The target was a bacterial cupin domain-containing protein. Its site was made largely of loops, with parts of strands and a helix, and mixed prolines and other hydrophobic residues with charged ones.

Target sequence: MIDNKKLSADDLISILKLQPHPEGGAFRETYRSIIPAQVRDVRSVCTAIYFLIRQSQTTAWHRVKSDEIYHFYYGAPIELALISPDGNFSKHILCTDVKSGERPQIMVPANYWQSARSLGAFTLIGCTVSPGFDFLDFEMITIEKLEKMFPQLKLA

The starting design was a 63-residue helical minibinder: SKEEAARRIIYNHLTRRSQLAYNVHMEAIKNGISEEEKKKKLRKVKKESDEALAKELAELAAQ

The predicted pose of the binder on its target:
């Protein structure tokens, strides 16, 4: 039943038909609800993507206006760095060793700045976003600007 | 039904609007446009897309 053939990042990008993401890495939206919601303006109630991050990639710091849940699927752990709107920094490890404090599911509240990196060759995750994702809400920021906004933080 | 048609219209609108916004973000990375120019383009995507949606929903309601 199980084929132990090793999967590479390039295999996953090809098989799952992933495309480049503006923050870095590769993704594809796999779900967008037909059910709309009226929040700030109209949105889908939920979207989901596959997302692949390679070791050489740390996602650009970014935020969205919806809650986002990371789901671990395959590969190395993800280190997820978060900054609240008030400037509170935290780090979280997305993976499966729950006894060591890792979590296979991590929620990022709306408007938190976030950045992720793989702690190995690559990581495949899912991201669910509710209300559903729209690239109009996607905002990236440079480390320089982020450090000016929160001068107590050293992010580089 | 009109409700199902409206949901499909909204679904297609949101998919297209987000794709147009994705293209602006990718252009900004590729061509290095200023943050202000990027924000201007995103405002235009939203305005034109939302106007088209409102028109299409009004046409559906009039049937």
């Amino acid at each position: 039943m199980i084929d132990n053939k090793k999967l590479s990042a390039d295999d996953l990008i090809s098989i799952l038909k992933l495309q480049p993401h503006p923050e870095g890495g590769a993704f594809r939206e796999t779900y967008r609800s037909i059910i709309p919601a009226q929040v700030r303006d109209v949105r889908s109630v939920c979207t989901a993507i596959y997302f692949l991050i390679r070791q050489s990639q740390t996602t650009a710091w970014h935020r969205v206006k919806s809650d986002e849940i990371y789901h671990f699927y395959y590969g190395a752990p993800i280190e997820l760095a978060l900054i609240s709107p008030d400037g509170n920094f935290s780090k979280h490890i997305l993976c499966t060793d729950v006894k060591s404090g890792e979590r296979p599911q991590i929620m990022v509240p709306a408007n938190y700045w976030q950045s992720a990196r793989s702690l190995g060759a690559f990581t495949l995750i899912g991201c669910t976003v509710s209300p559903g994702f729209d690239f109009l809400d996607f905002e990236m920021i440079t480390i320089e600007k982020l450090e000016k906004m929160f001068p107590q933080l050293k992010l580089a | 039904s009109k409700e199902e048609a409206a949901r499909r219209i909204i679904y297609n609108h949101l998919t297209r609007r987000s794709q147009l916004a994705y293209n602006v973000h990718m252009e900004a990375i590729k061509n290095g446009i200023s943050e202000e120019e990027k924000k201007k383009k995103l405002r235009k995507v939203k305005k034109e897309s939302d106007e088209a949606l409102a028109k299409e929903l009004a046409e559906l309601a009039a049937q």

Nothing was tested at the bench: both the structures and the changes in binding were computed. Each design was made from the best so far, the incumbent, and compared with it.

## Design 1: Position 35

Changing glutamate 35 to leucine left the ranking about the same, and the starting design remained the incumbent. Both side chains, on the binder's second helix, only grazed target Lys145, so there was probably little to gain or lose.

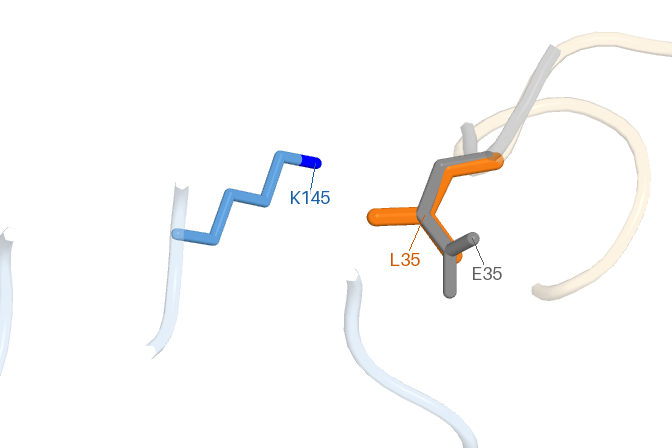
Glutamate 35 to leucine beside target Lys145, with the old side chain gray, the new one orange and the target blue. Here and below, any dashes link polar atoms that lie close in one sampled model; the discussion ignores those that don't recur across predictions.

## Design 2: Positions 25 and 46

Histidine 25 to methionine, with lysine 46 to arginine, was strongly disfavored. On the first helix, Met25 still touched target Pro22 and Phe138, but lost histidine's packing against Phe135 and its hydrogen bonds to both phenylalanines' backbones. On the second, Arg46 kept the salt bridge to target Asp41 but brought its positive charge near target Arg43. Neither edit could be blamed alone.

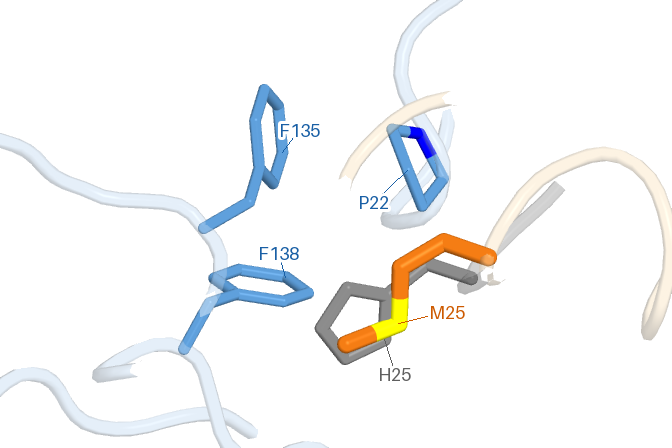
Histidine 25 to methionine, with target Pro22, Phe135 and Phe138.

## Design 3: Positions 14 and 21

Leucine 14 to histidine plus alanine 21 to isoleucine ranked far lower. Leu14 had lain against target Val42, Arg43 and Ser44, while the more polar histidine reached only Val42. Ile21 kept alanine's partners, target Phe135 and Leu136, but nearby binder Ser18 lost its contacts. A poor fit at either first-helix position could have been responsible.

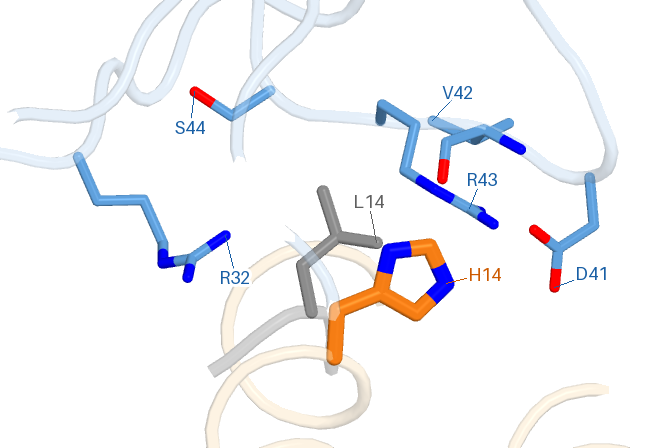
Leucine 14 to histidine, with target Val42, Arg43 and Ser44.

## Design 4: Positions 7 and 18

The calculation was indifferent to arginine 7 to lysine combined with serine 18 to asparagine. Early in the first helix, Lys7 kept target Pro36 but let go of Ile34. Asn18 preserved the hydrogen bond to the backbone of target Phe135, without serine's packing against Asp134. Neither edit was kept.

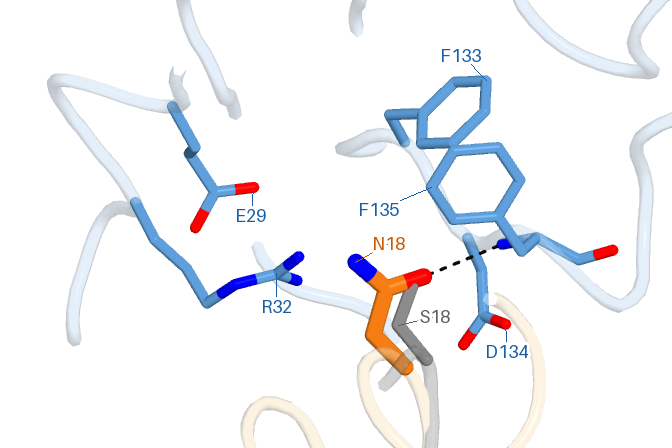
Serine 18 to asparagine, with target Asp134 and Phe135.

## Design 5: Position 25

Histidine 25 to isoleucine ranked level with the incumbent and was set aside. Isoleucine rested on target Pro22 and Phe135, giving up Phe138 and both backbone hydrogen bonds. Those bonds therefore seemed dispensable on this hydrophobic patch, and their loss alone was unlikely to explain design 2.

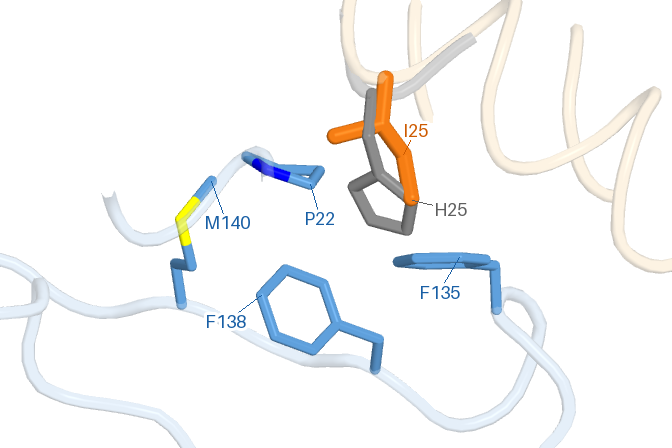
Histidine 25 to isoleucine, with target Pro22, Phe135, Phe138 and Met140.

## Design 6: Position 21

The calculation disfavored alanine 21 to lysine. Lysine added a salt bridge to target Asp134, but binder Arg17 lost target Leu136, and binder Ser18 lost its hold on Asp134 and the Phe135 backbone. Ser18 had suffered likewise in the design with Ile21, suggesting that bulk here disturbed the neighbors.

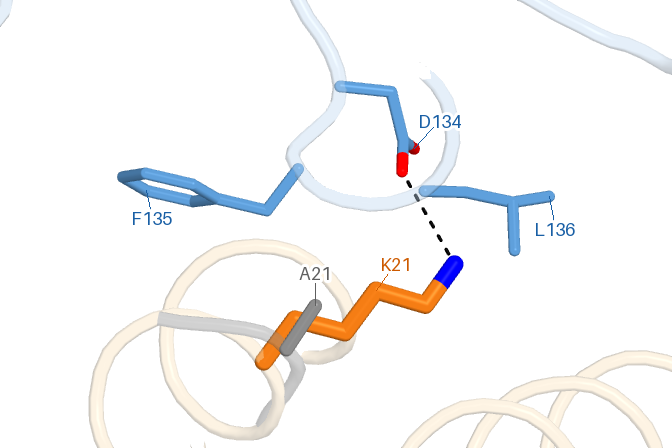
Alanine 21 to lysine, with target Asp134, Phe135 and Leu136.

## Design 7: Position 11

Tyrosine 11 to isoleucine ranked lower. This first-helix position kept target Arg32, Ser33 and Ile34 and picked up Ser44, which binder Leu14 lost. Binder Thr15 even gained a hydrogen bond to target Arg32, so the contacts offered no clear explanation.

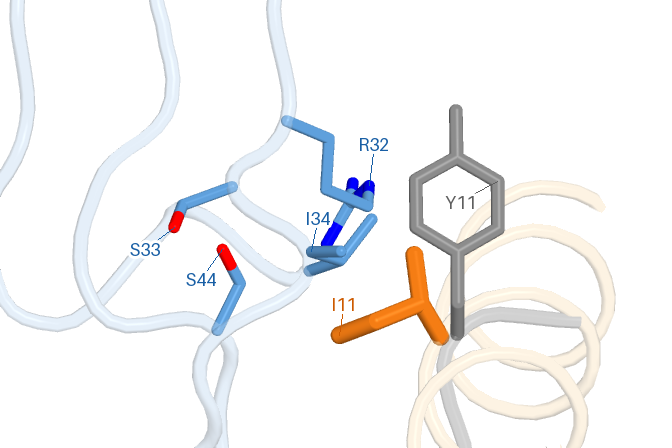
Tyrosine 11 to isoleucine, with target Arg32, Ser33, Ile34 and Ser44.

## Design 8: Position 10

Trimming isoleucine 10 to valine made no real difference, and the starting design stayed on. The shorter first-helix side chain still met target Val42 but no longer reached Pro36, apparently at little cost.

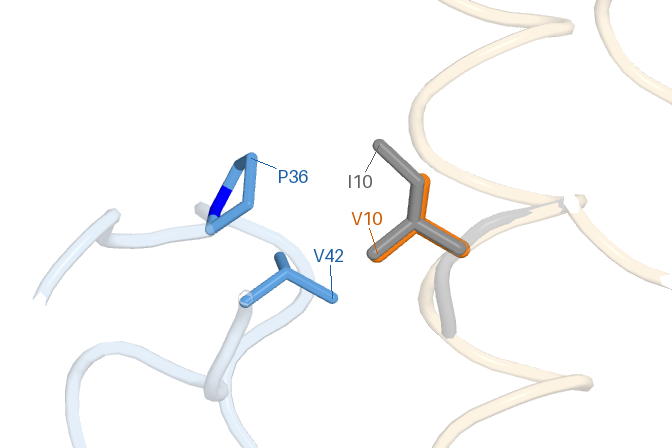
Isoleucine 10 to valine, with target Pro36 and Val42.

## Design 9: Positions 10 and 15

Isoleucine 10 to tyrosine, with threonine 15 to lysine, ranked higher and became the incumbent. Tyr10 offered a broad ring to the same hydrophobic pair, target Pro36 and Val42. Further along the helix, Thr15 had merely brushed target Arg32, whereas the longer, positive Lys15 formed a salt bridge with target Glu29. Either edit, or both, may have helped.

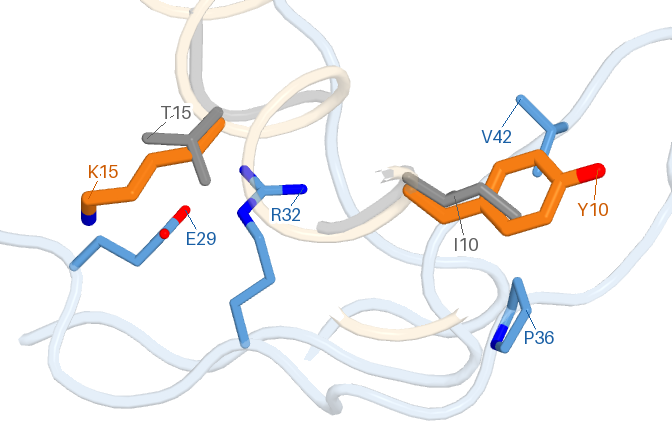
Isoleucine 10 to tyrosine and threonine 15 to lysine, with target Glu29, Arg32, Pro36 and Val42.

## Design 10: Positions 10 and 17

Pairing tyrosine 10 to arginine with arginine 17 to lysine sent the ranking sharply down. Arg10 lost target Pro36 and hardly reached Val42. Binder Arg17 had bridged target Asp41 and Asp134 and hydrogen-bonded to the Val42 backbone. Lysine, lacking arginine's forked tip, kept only the Asp134 bridge of these. Binder Lys46 also lost its bridge to Asp41, so both packing and polar losses plausibly contributed.

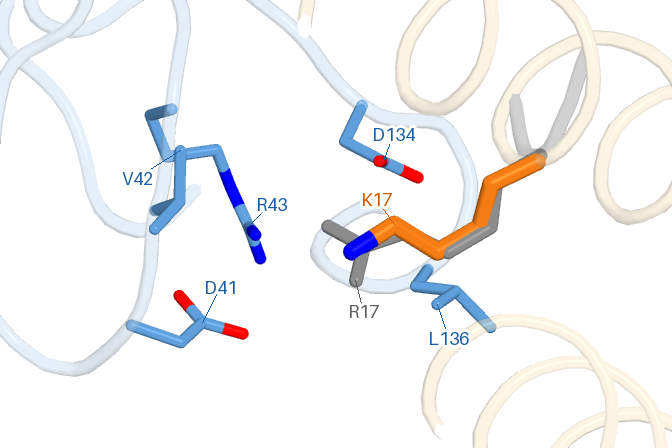
Arginine 17 to lysine, with target Asp41, Val42, Arg43 and Asp134.

## Design 11: Position 22

Tyrosine 22 to isoleucine was disfavored. From the first helix, both side chains nestled against target Pro22, Phe27 and Phe135, but only tyrosine could hydrogen-bond to the backbone of Pro20. The missing hydroxyl was a likely cause, though ring shape may also have mattered.

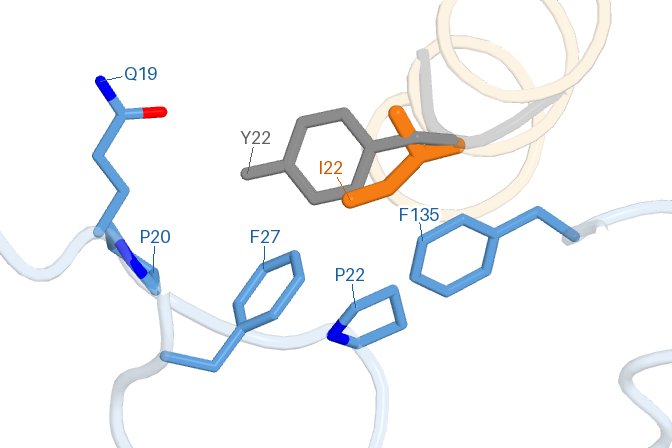
Tyrosine 22 to isoleucine, with target Pro20, Pro22, Phe27 and Phe135.

## Design 12: Positions 7 and 46

Arginine 7 to lysine with lysine 46 to leucine ranked about even, leaving the incumbent in place. Lys7 only skimmed target Ile34 and Pro36, where arginine had packed. Uncharged Leu46 kept target Leu136 but gave up the salt bridge to Asp41, while binder Lys15 gained contact with target Arg32.

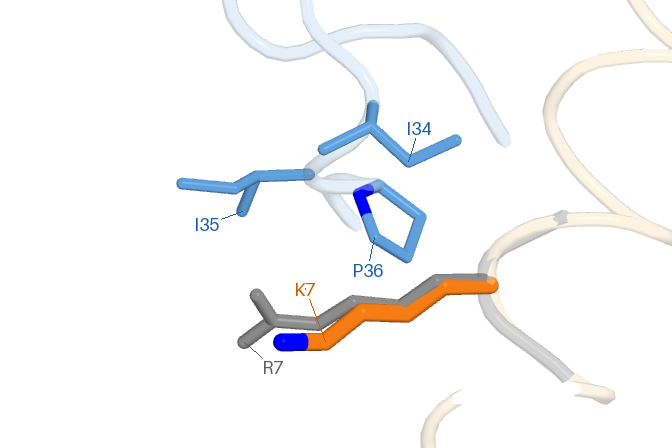
Arginine 7 to lysine, with target Ile34, Ile35 and Pro36.

## Design 13: Position 7

On its own, arginine 7 to lysine was favored by the calculation, and it joined Tyr10 and Lys15 in the incumbent. Lysine lay against target Ile34 and lost Pro36, which did not explain the gain. The result suggested that Leu46 had canceled this benefit in design 12, perhaps by removing the salt bridge.

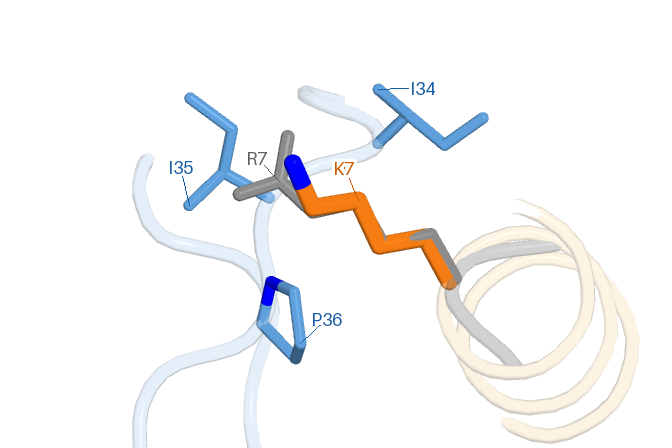
Arginine 7 to lysine, beside target Ile34, Ile35 and Pro36.

## Design 14: Position 16

The ranking barely moved with arginine 16 to lysine, which was not kept. Neither side chain made lasting contact with the target from this first-helix position. Elsewhere, binder Ile29 gained packing against target Met140, to no evident benefit.

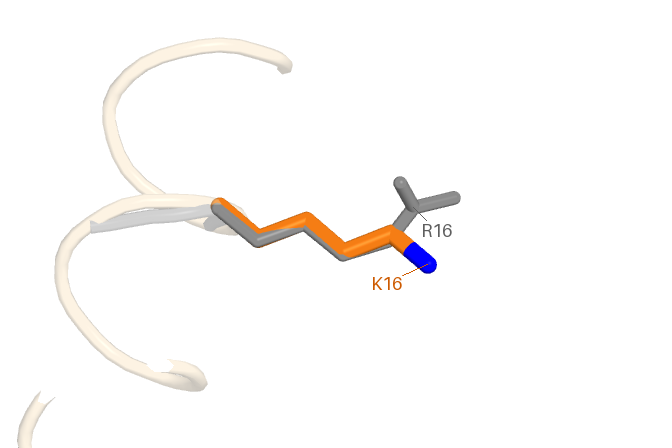
Arginine 16 to lysine, with no target residue near enough to draw.

## Design 15: Position 11

Tyrosine 11 to arginine ranked below the incumbent. Both residues touched target Arg32 and Ile34, so no lost partner explained it. Arginine's charge may have been unwelcome beside Arg32, but because isoleucine had also ranked lower, a preference for the aromatic ring fitted both results better.

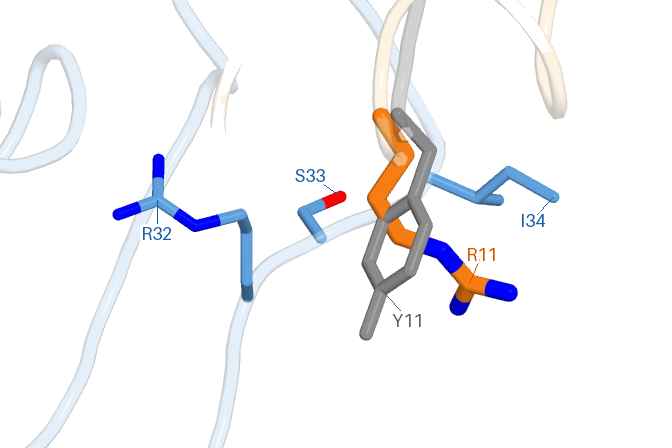
Tyrosine 11 to arginine, with target Arg32, Ser33 and Ile34.

## Design 16: Position 53

The calculation strongly disfavored leucine 53 to glutamate. Leu53, on the second helix, had only grazed target Val42, and glutamate made no lasting contact. Yet binder Leu14 lost target Ser44, and binder Arg17 lost its hydrogen bond to the Val42 backbone. Leucine may have supported the first helix, a hydrophobic role ill suited to a charged residue.

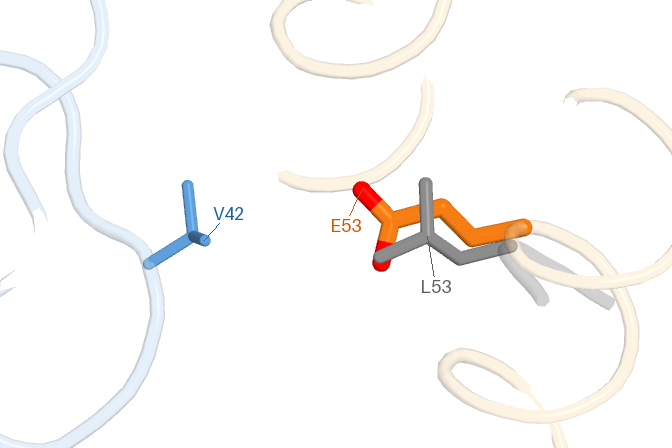
Leucine 53 to glutamate, with target Val42.

## Design 17: Positions 8 and 14

Arginine 8 to phenylalanine plus leucine 14 to tyrosine ranked much lower. On the first helix, Phe8 settled against target Ile34, which arginine had only brushed. Tyr14 traded target Ser44 for Asp41 and hydrogen-bonded to the Val42 backbone. Meanwhile, binder Arg17 lost its own bond to that backbone, binder Lys46 its salt bridge, and binder Tyr10 its contact with target Pro36. The larger residue at 14 may have crowded its neighbors, though it was not tested alone.

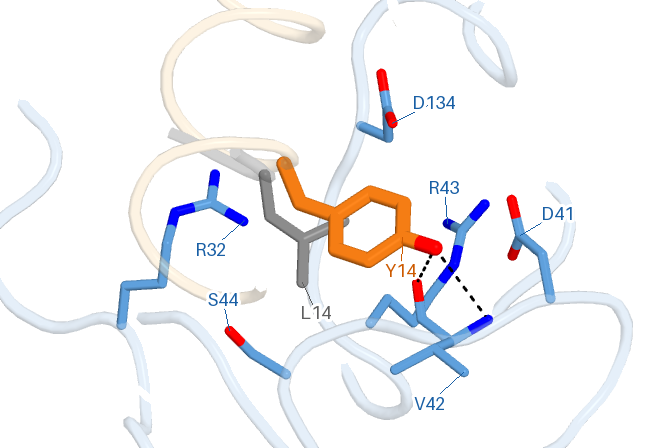
Leucine 14 to tyrosine, with target Asp41, Val42, Arg43 and Ser44.

## Design 18: Position 53

Leucine 53 to glycine was disfavored, though less severely than glutamate. Only the faint contact with target Val42 disappeared. Glycine has no side chain and tends to destabilize helices, so this again suggested a structural role for leucine.

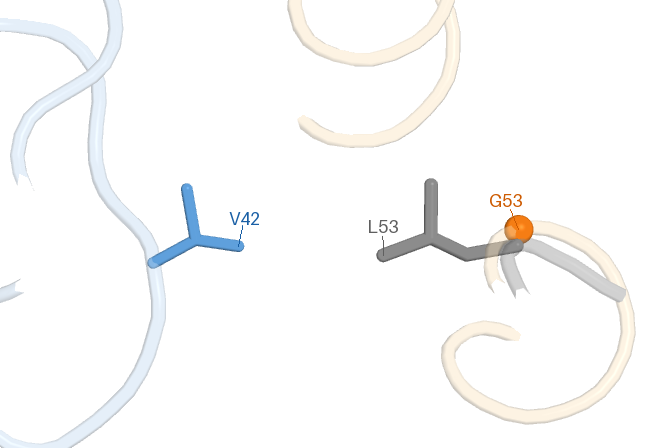
Leucine 53 to glycine, with target Val42.

## What the target wanted

Design 13 was the overall best and ranked far above the start, with a confidently predicted interface. It carried arginine 7 to lysine, isoleucine 10 to tyrosine and threonine 15 to lysine.

Final sequence: SKEEAAKRIYYNHLKRRSQLAYNVHMEAIKNGISEEEKKKKLRKVKKESDEALAKELAELAAQ

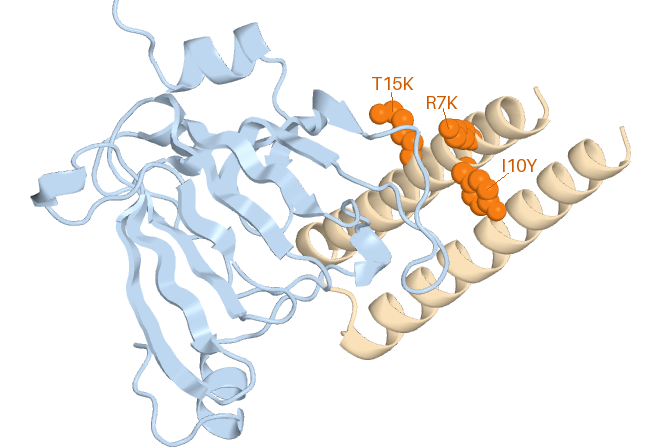
The final complex, with the target pale blue, the binder pale orange and the side chains that differ from the start as orange spheres.

The predictions favored an interface carried by the binder's first helix, with Tyr10, Tyr11 and Leu14 packed along the target stretch from Arg32 to Ser44. Binder Arg17 bridged target Asp41 and Asp134, while small Ala21 appeared to leave room for Ser18 to bond to the target's Phe135 backbone. Binder Tyr22 and His25 covered the patch around target Pro22, although isoleucine served about as well at 25.

Lysine was preferred to arginine at binder position 7. Lys15 was favored only as a pair with Tyr10, and its salt bridge was not among the final contacts. On the second helix, the predictions supported keeping Lys46 beside target Asp41, and leucine at 53.

They argued against replacing the binder's tyrosines at 11 and 22 or putting glutamate or glycine at 53. Designs with bulk at 21, a ring at 14, or Arg10 together with Lys17 also ranked lower. New contacts were a poor trade in the calculation when they came at the expense of their neighbors' hydrogen bonds.